The starting design was a 116-residue nanobody against spermidine synthase, and it had no settled position on the target's surface. All structures and binding changes described here were computed rather than measured in the laboratory.

Target sequence: MPAGEVAGQWARIECVPDERGVLLLLDGVESSYLDALDAAHLEFEYMQQFAAVVDAVFPAGAGLRALHLGGGGCALARAWDATRPSSSQLVIEYDGVLAQQVRHWFALPRAPRLRIRHAEARAALAGNAGQWDVIVRDVFVGRQVPPHLRTSQFYALVRARLAAGGVFLANLADGPPLSEARREVATAFSQLPDLALISFPAVFSQRRFSNLVLASAPGVDWATTDLARRLTRLPLPATFLSGTKLAEFAAGHAPFMDPPSPTGQPAA

Starting nanobody: EVQLVESGGGLVQPGRSLTLSCAASGFTFGSAIMGWYRQAPGKQRELVAAILDERTAYADSVKGRFTISRDNAKNSIYLQMNSLRPEDTALYYCAAESLPRGREYWGQGTQVTVSS

Predicted complex (target, then binder):
């Protein structure tokens, strides 16, 4: 199993094997886990929740055109290549050293099934023509989502790049009083329909810090899907807010906005 | 190996104060959610306080009386417990959780008993 450390453009990158797979760390923060025995295995709770959403919306095994903004070691893209083999995966990685190194350390599917592109996430989203069945935002600098990747203008780009029937997924990290999550949900409401926010009951009762998953799928009524069943069957059972409950969660919070440009126009 | 070692528990009278400490090793301390949980006999374990970076969270029953803090140089967290009440009697656990993976690590616990 691979092991080592390299200086990335933006972080110290470590690859640490355990008995079954390989943990990727960025500046000492656990960022991805790749199971050496099962390409479809997702170790991280939020990635399991991402998969549950996609499985609730799309037929089993259906091929998907997926755009991954971030995601480190490409664990989710690799899992979807395995479970949905007619798919295409494009991974956008800001750290050019990491983008190259993951192919050296990990046995990832080759182009054109899984492609890795060194680019900034928002610029890549704006610059990629066509429409995606799934867009995933899984981008952190440390434990923070970069501010330009959570604004109303960012969500407008997401809307413009989703195919009919497409799904947007985002990884958030927050804890009591959940003010960042509430404000990001308010921001997403300004541009995307049919939202769900997934996490653990203890997070929503303000007893725990954790990741939260934000999802949008136009035309989907989450309460009528099997999402609840899929979430309760995960190794760590999860729940979600949607509809009126999610609107109340975000009530009173102003959307995040791009800063004004020097010409008085919002940044792209 | 991840290790969390609590100290500072004991027997105290109602209205008095105690400080609990938790020394951590075997993981990157500054990247973890750290917290104090407690379990009274016959009850479920409950969150008392948690800290991530500068942000804190408290159970309603301890707000205003307990303060969590951390010292990254010493890889330690603390729980300052003021105005202690008999219902605060419990085994207090230090816990750590890394984001985004959600793996949890627990100490052995330290007993706090508040009795006249």

Residues were numbered sequentially along each chain, not by an antibody convention. Each candidate was built on the incumbent, the best design up to that point.

On a first pass, L99F in the binder's CDR3 seemed to help predicted binding. Leu99 had offered no dependable contacts, whereas Phe99 lay against target Arg143, Ala173, Ser210 and Asn211. The broad, rigid ring may have given the loop a surface on which to settle. This candidate became the incumbent.

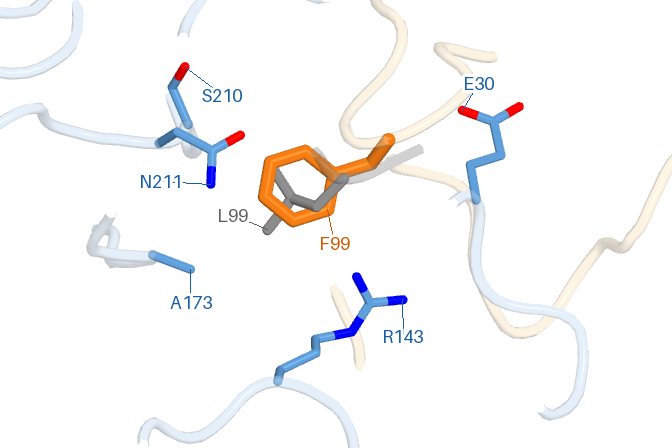
L99F is shown near target Arg143, Ala173, Ser210 and Asn211, with the old side chain gray, the new one orange and target residues blue. Dashes in these pictures mark polar contacts in a single prediction; some don't hold up in repeat predictions, and the text doesn't count them.

Together, D53Q and R55I in CDR2 were expected to lower affinity sharply. Binder Asp53 had formed a salt bridge with target Arg143, while binder Arg55 had paired with target Asp174 and leaned on Phe209. With both charges removed, the nanobody could no longer be placed reliably. Charge pairing probably helped orient it, although the cost could not be assigned to either swap alone.

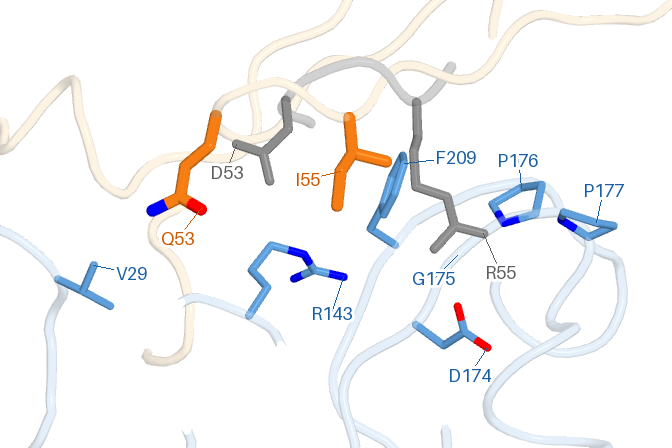
R55I and D53Q are shown with target Arg143, Asp174 and Phe209.

The pairing of G30L in CDR1 with P100N in CDR3 merited a look, because it greatly improved modelled binding. Binder Gly30 had only grazed target Arg143; Leu30 made a backbone hydrogen bond to it and rested against target Gly28 and Val29. Binder Pro100 had lain against target Glu30, Phe44 and Tyr46. Asn100 kept the Phe44 contact, hydrogen-bonded to target Asn211 and bonded backbone to backbone with target Glu45, plausibly helped by the amide hydrogen that proline lacks. Binder Thr28 and Ser31 also gained hydrogen bonds to target Glu30. Both swaps were carried forward, their individual shares unknown.

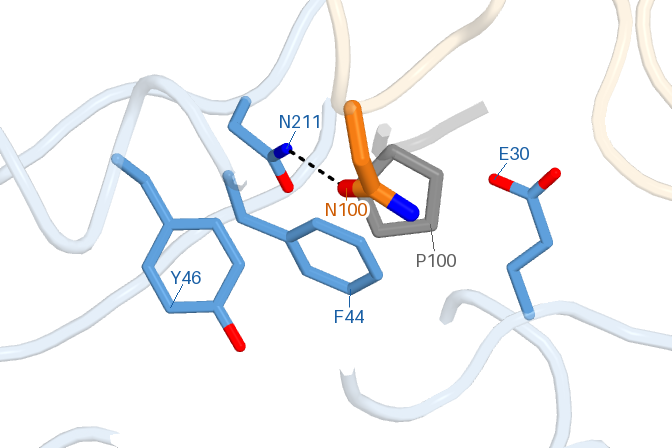
P100N is shown among target Glu30, Phe44, Tyr46 and Asn211.

Compared with the incumbent, the binder carrying F99T showed a loss of predicted affinity. Phe99 had by now spanned target Arg143, Ala173, Phe209, Ser210 and Asn211, but threonine merely brushed Glu45, Arg143 and Asn211. Binder Asn100 also lost its bond to target Asn211. The small side chain apparently could not fill the ring's place, and Phe99 stayed.

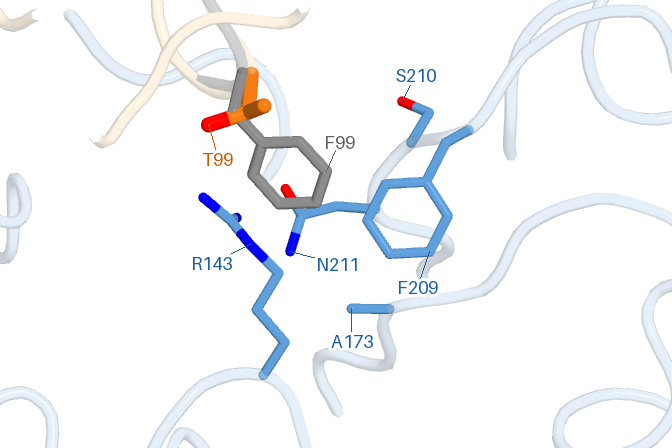
F99T is shown with target Arg143, Ala173, Phe209, Ser210 and Asn211.

The candidate assessed next combined F99P and R101L in CDR3, and its computed binding was far weaker than the incumbent's. Pro99 made only glancing contacts where the ring had been seated. Binder Arg101 had formed salt bridges with target Asp18, Glu30 and Glu43; leucine still lay against Glu30, Glu43 and Phe44 but offered the acidic patch no countercharge. Either loss could have contributed, and neither swap was kept.

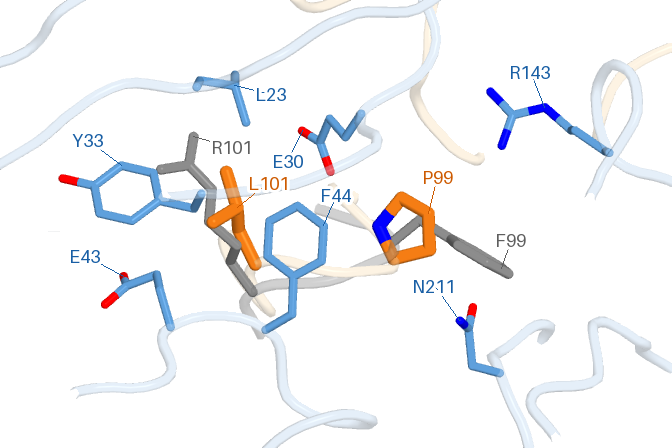
R101L and F99P are shown with target Glu30, Glu43, Phe44, Arg143 and Asn211.

Per the model, R55K with F99P probably impaired recognition of the target severely. Binder Lys55 stayed against target Phe209 but lost arginine's salt bridge to Asp174 and its hydrogen bond to the Gly175 backbone, so positive charge alone did not preserve those links. Pro99 again only skimmed the surface. Because the ring was removed at the same time, the cost of lysine itself remained uncertain.

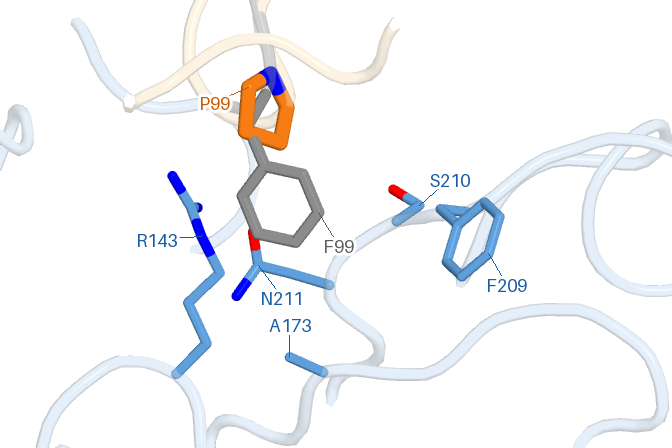
F99P is shown beside target Arg143, Ala173, Phe209, Ser210 and Asn211.

At a quick look, L30R seemed to hurt predicted binding badly. Binder Arg30 retained the backbone hydrogen bond to target Arg143 but gave up leucine's contact with target Gly28 and Val29. That small nonpolar surface presumably suited a hydrophobic side chain better than a long, charged one, and leucine was retained.

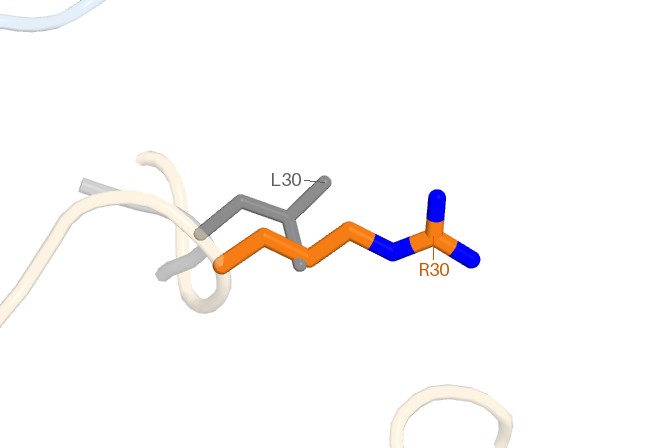
L30R is shown with the old binder laid onto the new pose and no target residue close enough to draw.

R101K in the binder was expected to lower affinity steeply. Lysine kept the salt bridge to target Glu30 and still touched Glu43 and Phe44, but the bridges to Asp18 and Glu43 disappeared, as did that between binder Arg103 and target Glu19. Arginine's flat guanidinium group can engage several carboxylates at once, which probably explained why this conservative swap cost so much.

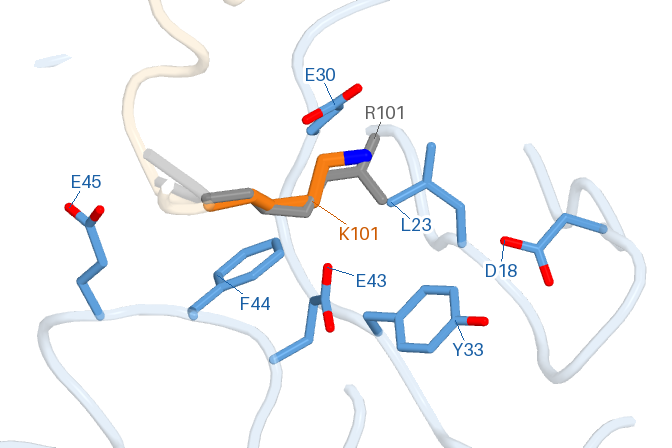
R101K is shown among target Asp18, Glu30, Glu43 and Phe44.

L30S deserved attention because it greatly impaired modelled binding. Serine lost leucine's hold on target Gly28 and Val29 and scarcely reached Arg143. Its binder neighbours Thr28 and Ser31 also lost their hydrogen bonds to target Glu30, suggesting that leucine had helped position this whole stretch of CDR1. The incumbent stood.

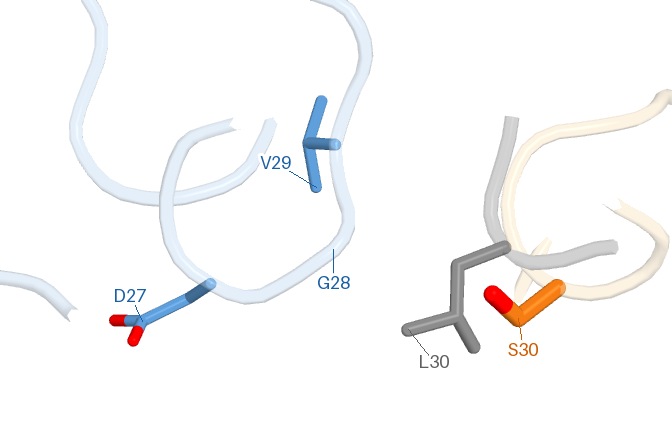
L30S is shown near target Asp27, Gly28 and Val29.

Relative to the incumbent, the binder carrying A50V in CDR2 showed essentially no change in predicted affinity. Valine, like alanine, made only marginal contact with target Phe209, while binder Ala57 slipped off that ring. This peripheral position seemed to tolerate a little extra bulk without profiting from it, and the swap was not adopted.

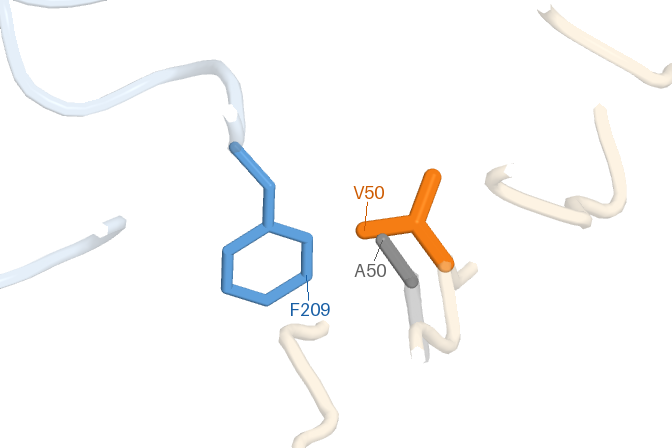
A50V is shown beside target Phe209.

When A50V was assessed together with N100V, computed binding was weaker than the incumbent's. Binder Val50 now pressed against target Phe209. Val100 kept the backbone bond with target Glu45 and lay against Phe44 and Tyr46, but could not reproduce asparagine's hydrogen bond to Asn211. Since A50V alone had been neutral, the loss of the polar side chain at position 100 was the likelier cause. Both swaps were set aside.

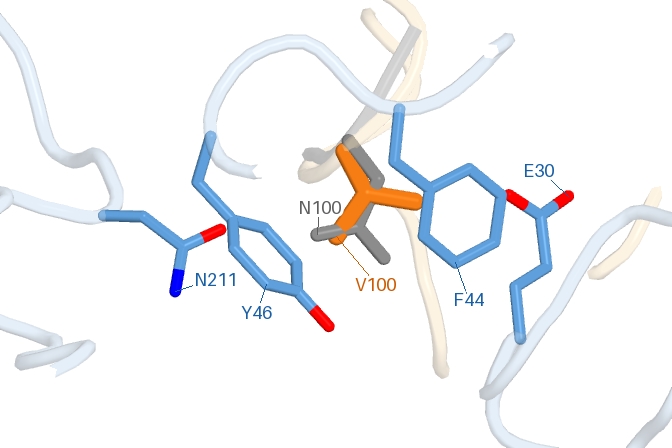
N100V is shown with target Glu30, Phe44, Tyr46 and Asn211.

According to the model, T28R with D53Q probably impaired recognition. In CDR1, Arg28 replaced threonine's hydrogen bond to target Glu30 with a salt bridge and reached target Leu25. Binder Gln53 still touched target Arg143 but had no charge to pair with it, and binder Leu30 lost its backbone bond to that residue. The setback fitted a role for Asp53, although no candidate tested either swap alone.

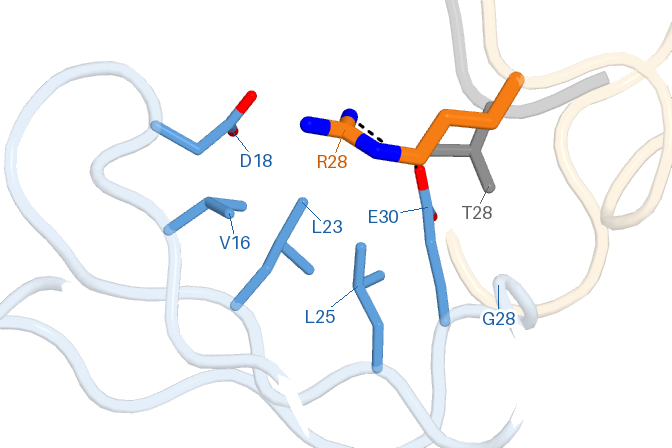
T28R is shown near target Leu23, Leu25 and Glu30.

A brief appraisal of L30S with R101L suggested heavy damage to predicted binding. Binder Ser30 again let go of target Gly28 and Val29, while Leu101 stayed against the acidic patch without arginine's salt bridges. L30S had been very costly by itself, so this candidate revealed little about the separate effect of R101L.

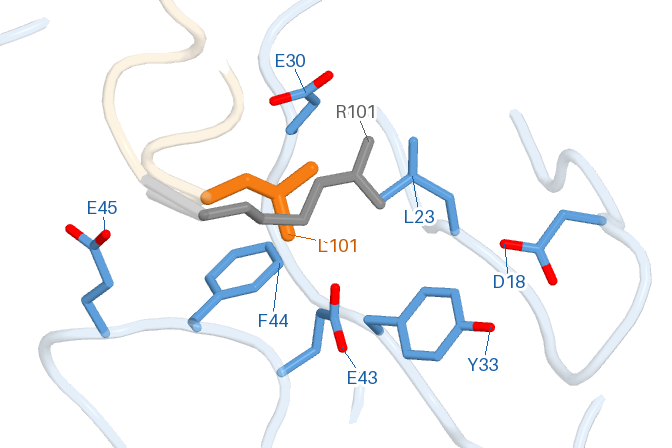
R101L is shown among target Asp18, Glu30, Glu43 and Phe44.

Placing L30S and D53E in the binder was expected to reduce affinity greatly. Ser30 made no lasting contact with the target. Glu53 preserved the negative charge, yet the longer side chain traded aspartate's salt bridge with target Arg143 for packing and a hydrogen bond to its backbone. Serine could have accounted for the decline alone, leaving glutamate's effect unresolved. The incumbent was unchanged.

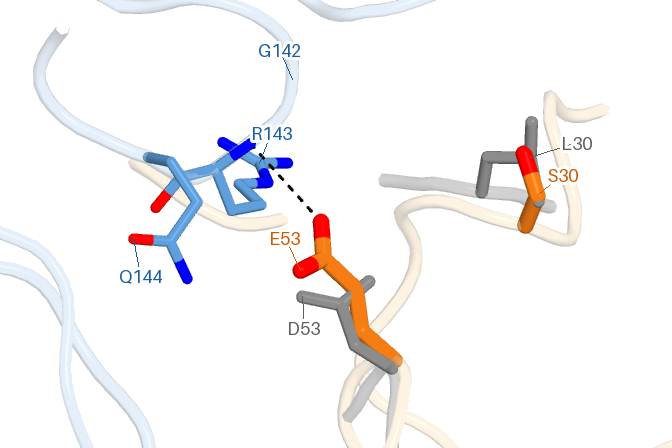
L30S and D53E are shown near target Gly142, Arg143 and Gln144, with the old binder laid onto the new pose.

T28L with A57L was worth examining, because it improved modelled binding. Binder Leu28 gave up threonine's hydrogen bond to target Glu30 and settled against target Leu25, while binder Ser98 and Asn100 picked up bonds to that glutamate. In CDR2, Ala57 had touched only target Phe209, whereas Leu57 also reached Pro176, Arg207 and Arg208. The added nonpolar contact plausibly outweighed the contacts lost between binder Leu30 and target Gly28 and between binder Phe99 and target Phe209. Both swaps were kept, though neither could be credited separately.

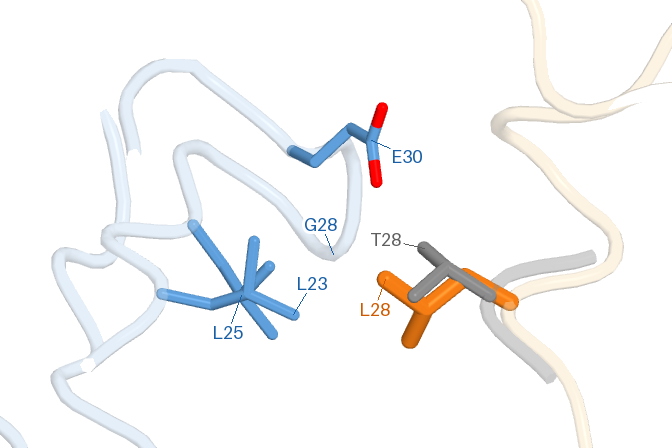
T28L is shown with target Leu23, Leu25, Gly28 and Glu30.

This candidate was the best of the series. It carried T28L, G30L, A57L, L99F and P100N, had a confidently predicted interface and ranked far above the starting design.

Final nanobody: EVQLVESGGGLVQPGRSLTLSCAASGFLFLSAIMGWYRQAPGKQRELVAAILDERTLYADSVKGRFTISRDNAKNSIYLQMNSLRPEDTALYYCAAESFNRGREYWGQGTQVTVSS

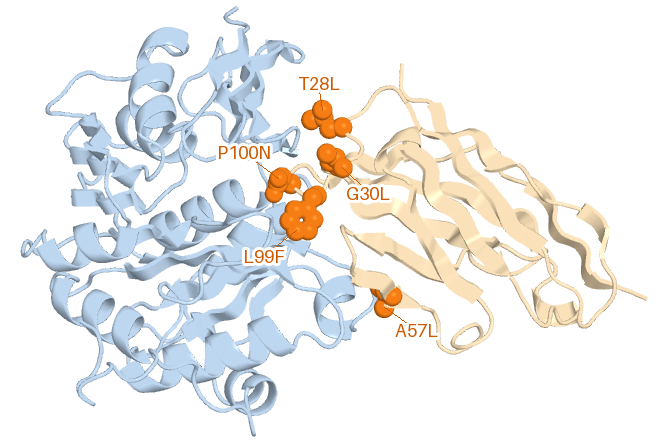
The whole final complex is shown with the target pale blue, the binder pale orange and the side chains that differ from the start as orange spheres.

Overall, the predictions favored a binder that combined well-placed charges with substantial nonpolar side chains. In CDR3, they preferred an aromatic ring at position 99 against target Arg143, Ala173, Ser210 and Asn211, and asparagine at 100 to bond with target Glu45 and Asn211. At 101 they called specifically for arginine, facing target Asp18, Glu30 and Glu43. In CDR1, leucine was the best residue tried at position 30, although its packing had faded in the final model and so did not fully explain the preference.

On the less direct evidence of paired swaps, the predictions also favored binder Asp53 and Arg55 opposite target Arg143 and Asp174, and leucines at binder positions 28 and 57 to cover target Leu25 and the loop surface around Phe209. Position 50 was indifferent between alanine and valine. The clearest choices to avoid were serine or arginine at 30, threonine at 99 and lysine at 101. Proline at 99, valine at 100, leucine at 101 and neutral replacements for the CDR2 charges appeared only in combinations predicted to bind less well.